A minibinder against a VRR-NUC domain-containing protein

The site on this VRR-NUC domain-containing protein posed a mixed chemical problem. Aromatic and aliphatic side chains lay beside arginines, a glutamate and exposed backbone, so a binder had to cover a greasy surface without leaving polar groups unpartnered. No binder described here was made or tested, and all structures and binding effects are predictions.

Target sequence: MTPEGEVRAYLKRRVKELGGAHRKLQWIARVGAPDEVAWWPGPVLGFFECKRPKGGRLSVPQEREIGRMREAGFNVYVTPTKEHVDAALEDLLRGR

Starting design: MSREEAVREGKRLFAAKERELDRLSREKGQTREVRDAKATVRLLTRAGTLVLEQAKEQPGVDILAVAREFLATFQDVIEAARAQ

In silico complex, binder last:
């Protein structure tokens, strides 16, 4: 499994452990949007871009689209490590 | 179909899926699970609409394929609410 795949698998596992649901949206990545989506009752909705721990970088379209989504009020996280995934989930679920 | 027409079609399909959830609400009542599902789908519609508008500006991106991924996500939410 690639390092990026390890972070993605960790995200999916942690979402399930925390009682949430997860889906990968492969086609939205084509516009620079994060392609990992998780949600919980509340509602709580988060988008995650899982990068490999070293060398993973956002493209210009990704930076732009992530910014647009954040400006619109969506929870968007860039998670290059398992530790970033944990921090993102803590942040996302804190208001529940 | 033009790119603008594809975005409008995607939005129409989102609205149709929202109506499906309204029908589920009438069938099962306004349970906590149904209310949560409705709120989740509303957020997903806002996100999907934002992404479709951006996709309009990206030549070669299949706008309806993007919409269908959001619709599949809507369906997951609806099915989870139906199972309760």
């Amino acid at each position: 499994m690639t390092p990026e795949g390890e972070v993605r698998a960790y995200l999916k596992r942690r979402v399930k452990e925390l009682g949430g649901a997860h889906r990968k949206l492969q086609w939205i990545a084509r516009v620079g949007a994060p392609d990992e989506v998780a949600w919980w009752p509340g509602p709580v909705l988060g988008f995650f871009e899982c990068k490999r721990p070293k060398g993973g970088r956002l493209s210009v379209p990704q930076e732009r689209e992530i910014g647009r989504m954040r400006e619109a009020g969506f929870n968007v996280y860039v998670t290059p490590t398992k530790e970033h995934v944990d921090a993102a989930l803590e942040d996302l679920l804190r208001g529940r | 179909m033009s790119r603008e027409e594809a975005v409008r079609e995607g939005k129409r399909l989102f609205a149709a899926k929202e109506r499906e959830l309204d029908r589920l609400s009438r069938e099962k009542g306004q349970t906590r699970e149904v209310r949560d599902a409705k709120a989740t789908v509303r957020l997903l519609t806002r996100a999907g609409t934002l992404v479709l508008e951006q996709a309009k500006e990206q030549p070669g991106v299949d706008i309806l394929a993007v919409a269908r991924e959001f619709l599949a996500t809507f369906q997951d939410v609806i099915e989870a609410a139906r199972a309760q």

The 84-residue binder faced the target with helix 2, helix 3 and the loop between them. Every substitution was made in the binder, and each trial was built on and compared with the best design so far, called the template.

Trial 1 combined Asp36 to Thr in helix 2 with Thr73 to Val in helix 3, where the old residues touched target Pro41 and Trp39, respectively. Relative to the template, predicted binding was essentially unchanged. Thr36 kept the proline contact and Val73 added target Arg23 and Leu25, but packing lost elsewhere may have offset this. Neither substitution was kept.

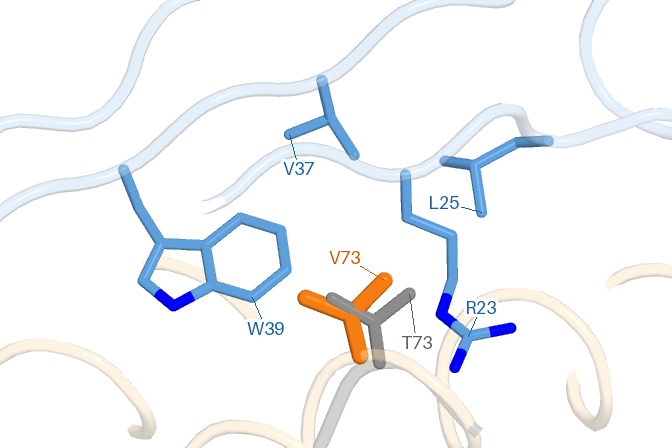
Thr73 to Val beside target Arg23, Leu25, Val37 and Trp39, with the old side chain gray, the new one orange and target residues blue. These views use one predicted model apiece and draw its polar contacts as dashes; the description keeps to bonds found in a majority of the models.

Trial 2 paired Ala47 to Lys with Leu50 to Met in helix 2. The alanine had rested on target Phe47 and Phe74, the leucine on target Arg68, Met69 and Phe74. The pair probably impaired binding severely, and no reliable complex emerged. A long, charged lysine seemed ill suited to a snug aromatic spot, though the methionine may have contributed.

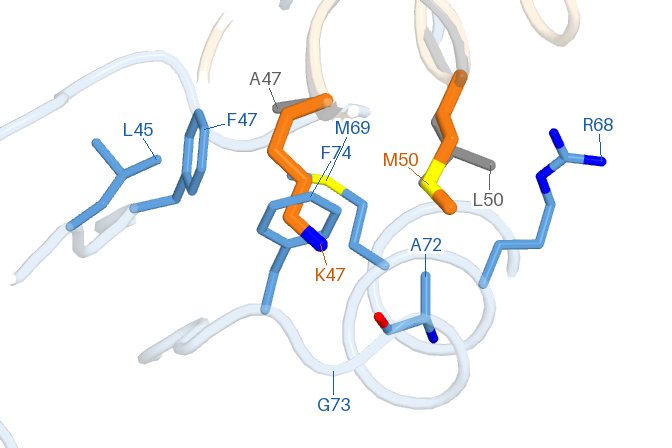
Ala47 to Lys and Leu50 to Met, overlaid on the template's pose near target Phe47, Met69 and Phe74.

Trial 3 made Ala55 to Met in helix 2 and Phe70 to Ile in helix 3. Ala55 had grazed target Val31, while Phe70 lay against target Leu25 and Ile28. This variant's computed binding was far weaker than the template's, and its placement was uncertain. Losing the broad ring, crowding position 55, or both could have been responsible.

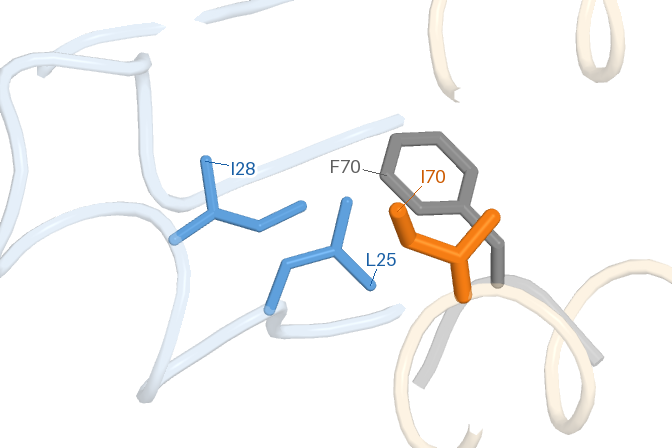
Phe70 to Ile beside target Leu25 and Ile28.

Trial 4 joined Phe70 to Leu with Leu43 to Tyr, where the helix 2 leucine had contacted target Pro43 and Leu45. The model suggested that these left affinity much lower than before, with no dependable binding geometry. Tyrosine may have been too bulky for its niche, and leucine too small to replace the ring.

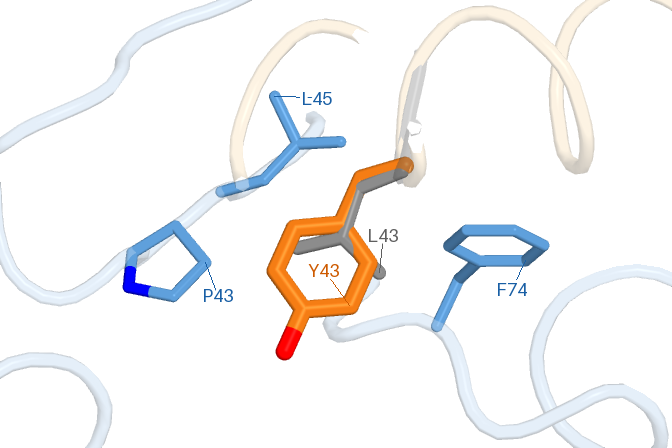
Leu43 to Tyr, overlaid on the template's pose near target Pro43, Leu45 and Phe74.

Trial 5 introduced Asp36 to Tyr, next to target Pro41, and Glu69 to Met in helix 3. The glutamate had lain along target Leu25, Gln26 and Trp27 and hydrogen-bonded to the backbone of Gln26, Trp27 and Ile28. Against the template, predicted binding deteriorated sharply, and the model could not place the binder securely. Methionine lacks a carboxylate to accept hydrogen bonds from backbone amides, which offered a likely explanation.

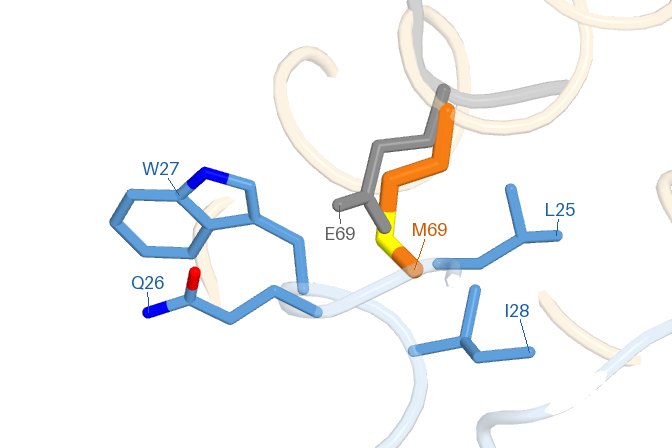
Glu69 to Met, overlaid on the template's pose along target Leu25, Gln26, Trp27 and Ile28.

Trial 6 combined Glu69 to Pro with Arg46 to Lys. The helix 2 arginine had touched target Phe74 and hydrogen-bonded to the backbone of target Ala72. Together they probably weakened binding greatly, and no trustworthy arrangement was found. Lysine preserved the charge, so suspicion fell mainly on proline, which removed the carboxylate and could have kinked helix 3.

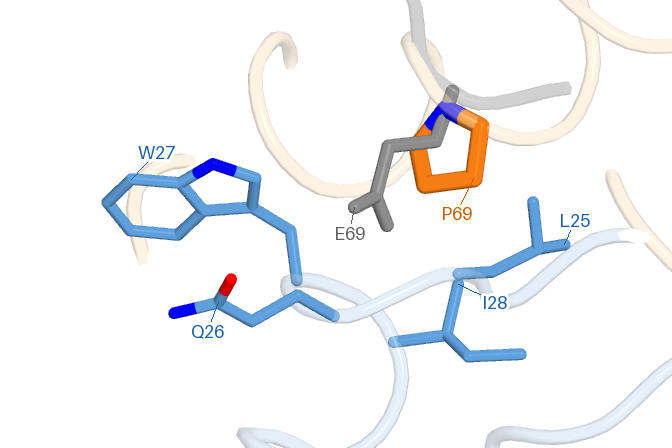
Glu69 to Pro, overlaid on the template's pose along target Leu25, Gln26, Trp27 and Ile28.

Trial 7 paired Glu69 to Ile with Leu44 to Ala, whose helix 2 leucine had met target Leu45. Modelled binding for this variant fell far below the template's, without a credible complex. The shared result of methionine, proline and isoleucine pointed to a need for Glu69's hydrogen bonds, although each came with another substitution, here one that trimmed hydrophobic surface.

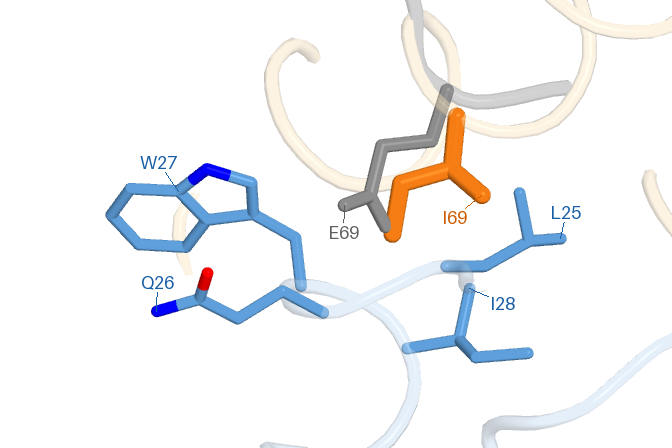
Glu69 to Ile, overlaid on the template's pose along target Leu25, Gln26, Trp27 and Ile28.

Trial 8 made Thr40 to Leu and Ala55 to Trp in helix 2, where the old residues touched target Trp39 and, faintly, Val31. The model put affinity much lower than before. Leu40 added target Pro43 and Trp55 reached target Ala33 and Glu65, but binder Val51, Gln54 and Val61 each lost packing. Bulk at position 55 may have pushed its neighbors off the surface.

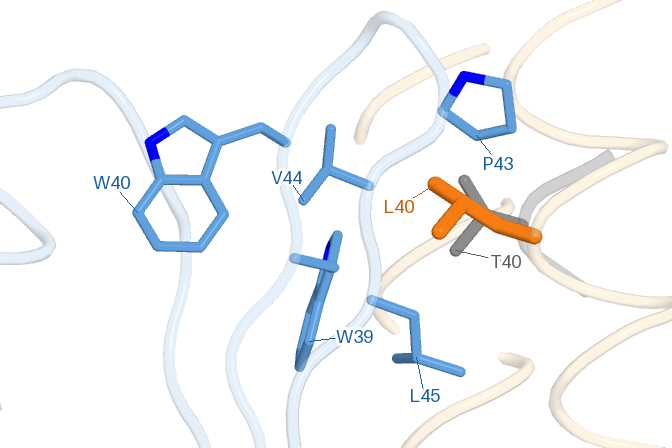
Thr40 to Leu near target Trp39, Pro43 and Leu45.

Trial 9 brought Val51 to Leu and Gln54 to Arg into helix 2. The valine had touched target Ile28, while the glutamine lay against target Glu65 and hydrogen-bonded to target Arg68. Relative to the template, predicted binding improved. Leu51 stayed on Ile28, and Arg54 formed a salt bridge with Glu65 despite sitting near the like-charged Arg68. The bridge or leucine's longer reach may have outweighed losses elsewhere, including binder Glu69's bond to Ile28. This variant became the template.

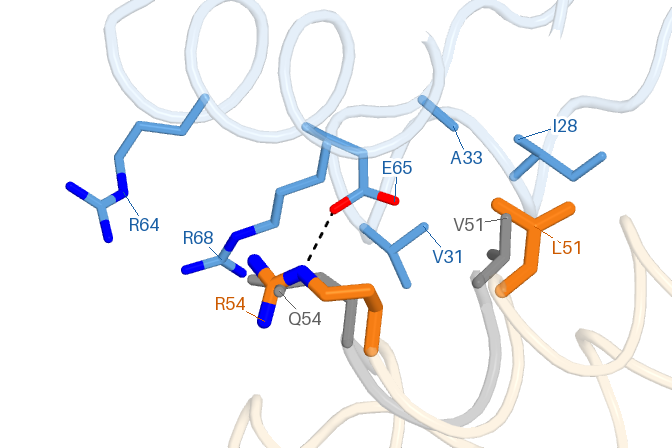
Val51 to Leu and Gln54 to Arg near target Ile28, Val31, Glu65 and Arg68.

Trial 10 combined Arg54 to Ile, at the residue lying against target Glu65 and Arg68, with Glu33 to Ala, a helix 2 position without steady target contact. The pair probably strengthened binding. Ile54 nestled against target Val31 and Glu65, binder Val66 reached target Ile28, and Glu69 regained its bond there. Nonpolar packing and relief from Arg68's repulsion plausibly repaid the lost salt bridge. Ala33 also made no steady contact, though an indirect effect remained possible. Both substitutions entered the template.

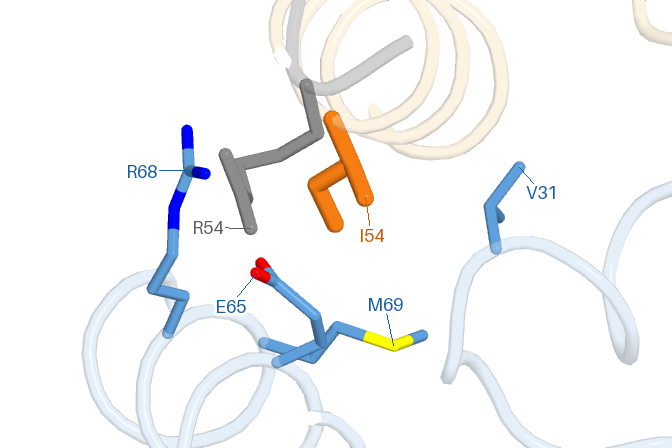
Arg54 to Ile among target Val31, Glu65, Arg68 and Met69.

Trial 11 paired Ala47 to Ile, against target Phe47 and Phe74, with Phe70 to Ile, whose ring now contacted target Ile28 and Phe47. This variant's computed binding was far weaker than the template's, and its position was unresolved. Both substitutions bordered target Phe47, so one may have crowded that ring while the other withdrew from it.

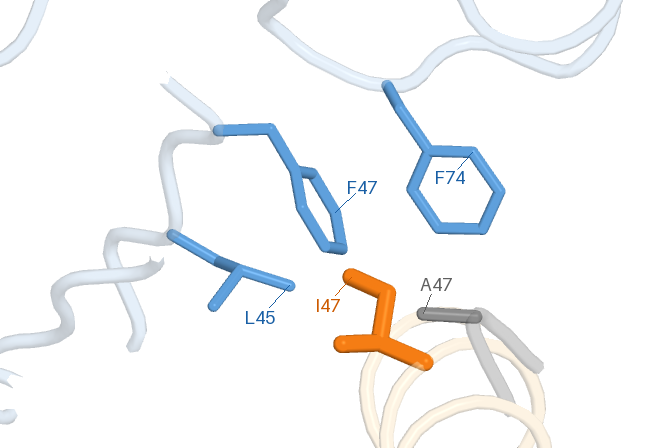
Ala47 to Ile near target Leu45, Phe47 and Phe74.

Trial 12 made Leu51 to Val and, in the loop, Val61 to Phe. Leu51 had touched target Ile28 and Met69, and Val61 target Val31. The model suggested much lower affinity than before. Val51 no longer reached Met69, Phe61 added target Arg30, and binder Val66 and Glu69 lost their hold on Ile28. The shorter side chain may have left a gap, or the new ring may have shifted the loop.

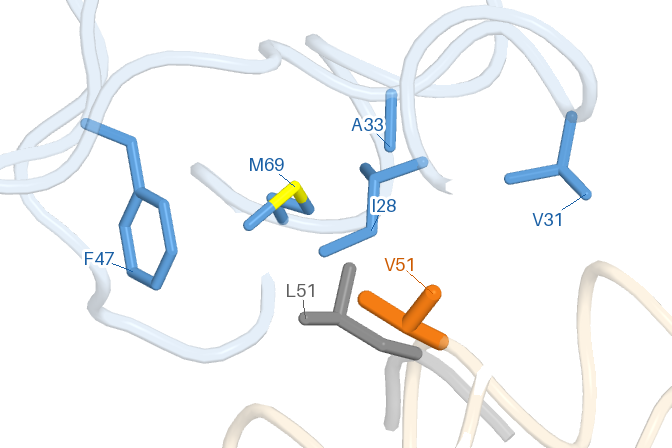
Leu51 to Val near target Ile28, Phe47 and Met69.

Trial 13 combined Leu50 to Phe, against target Met69 and Phe74, with Phe70 to Leu, against target Ile28 and Phe47. Compared with the template, predicted binding deteriorated greatly. Phe50 spread onto target Arg68 and Ala72, but Leu70 lost Phe47, and binder Ile54, Val66 and Glu69 each gave up an interaction. A ring at position 50 apparently could not compensate for removing one at 70, and may itself have disturbed the fit.

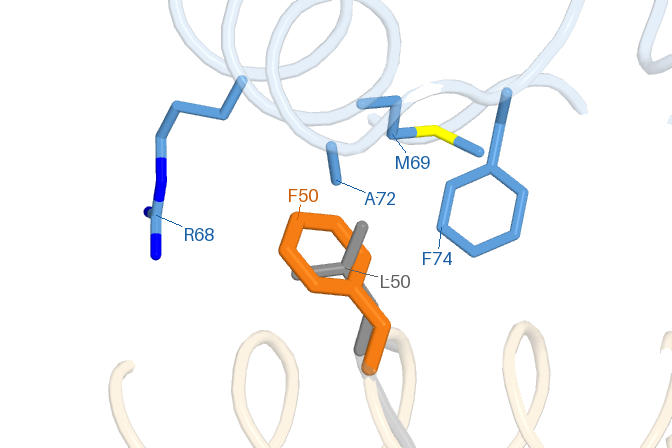
Leu50 to Phe among target Arg68, Met69, Ala72 and Phe74.

Trial 14 introduced Glu53 to Arg in helix 2 and Val66 to Ile in helix 3. The glutamate had only brushed target Arg68, while the valine touched target Ile28. These probably made little difference to binding. Arg53 found no steady partner and Ile66 added target Trp27, while binder Gln58 lost its hydrogen bond to target Val31. Gains and losses seemed to balance, and the template stood.

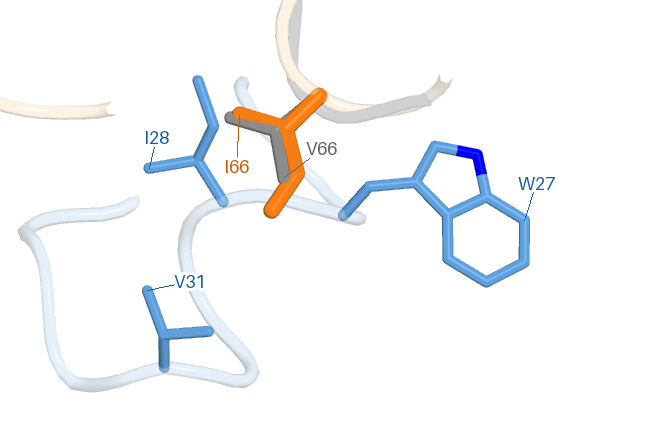
Val66 to Ile beside target Trp27, Ile28 and Val31.

Trial 15 paired Ala47 to Val, against target Phe47 and Phe74, with Ala65 to Ser, a helix 3 position on target Trp27. Modelled binding for this variant was far weaker than the template's, with no convincing placement. Even valine may have been too large at position 47, consistent with lysine and isoleucine, although serine's polarity beside the tryptophan could also have mattered.

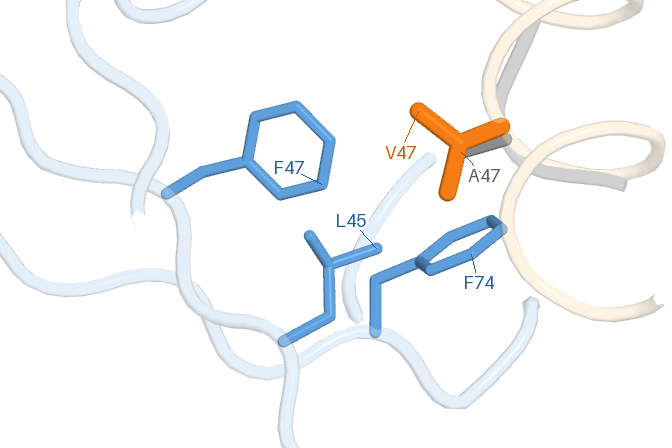
Ala47 to Val near target Leu45, Phe47 and Phe74.

Trial 16 joined Ala65 to Met, on target Trp27, with Glu57 to Trp in helix 2. The glutamate had formed a salt bridge with target Arg68 while lying near the like-charged target Glu65. The model left affinity far lower than before and gave no reliable complex. Removing the bridge or crowding Trp27 could each have accounted for this.

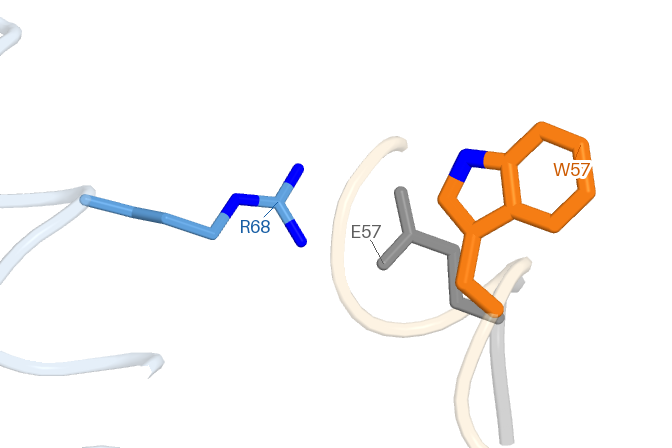
Glu57 to Trp, overlaid on the template's pose near target Arg68.

Trial 17 made Leu51 to His, against target Ile28 and Met69, and Phe70 to Tyr, against target Ile28 and Phe47. Relative to the template, predicted binding declined. His51 kept its partners and added Phe47, but Tyr70 traded its own for target Leu25, and binder Gln58 and Glu69 lost their bonds to target Val31 and Ile28. Polar groups probably suited this hydrophobic patch poorly.

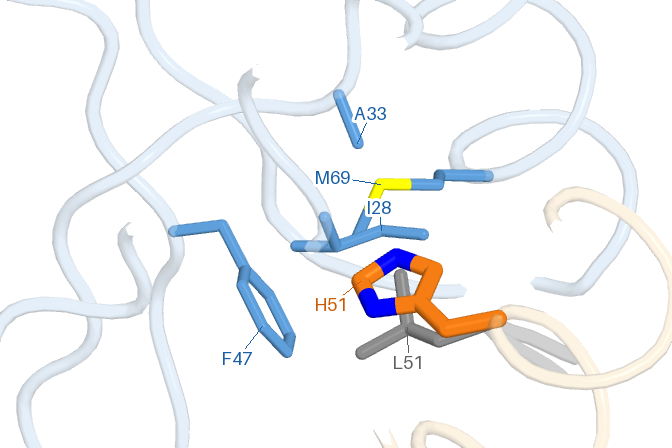
Leu51 to His near target Ile28, Phe47 and Met69.

The best design overall came from trial 10 and carried Glu33 to Ala, Val51 to Leu and Gln54 to Ile. Its predicted binding was far better than that of the starting design, and its interface was modelled with confidence.

Final design: MSREEAVREGKRLFAAKERELDRLSREKGQTRAVRDAKATVRLLTRAGTLLLEIAKEQPGVDILAVAREFLATFQDVIEAARAQ

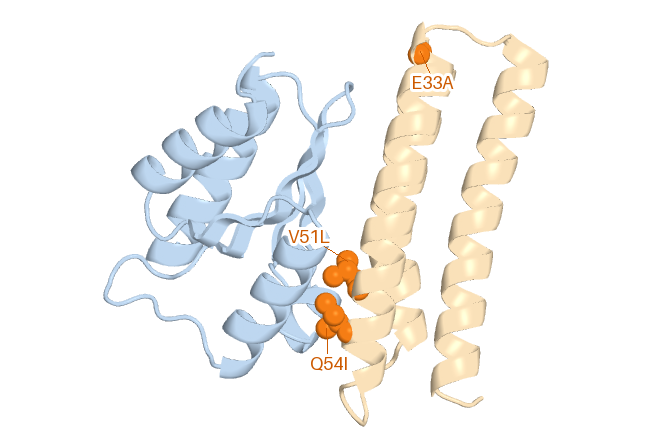
The final complex, with the target pale blue, the binder pale orange and side chains that differ from the start as orange spheres.

Because substitutions came in pairs, preferences at single positions remained inferences. The predictions favored a closely fitted hydrophobic center on the binder: a small Ala47 against target Phe47 and Phe74, leucines at 43, 44, 50 and 51 over target Leu45, Phe74, Met69 and Ile28, and Phe70 spanning target Ile28 and Phe47. At the edges they favored a nonpolar Ile54 beside target Val31 and a small Ala65 on target Trp27.

Among the binder's polar residues, the predictions most consistently favored Glu69, with its carboxylate on the backbone of target Gln26 to Ile28. The final design also paired Glu57 with target Arg68 and Asp76 with target Arg23, though Asp76 was never varied. Modest changes at positions 36, 53, 66 and 73 appeared tolerable. The predictions argued against enlarging Ala47, Ala55 or Ala65, removing the Glu69 carboxylate, replacing Phe70, or adding bulk that gained local contacts at the expense of neighboring ones.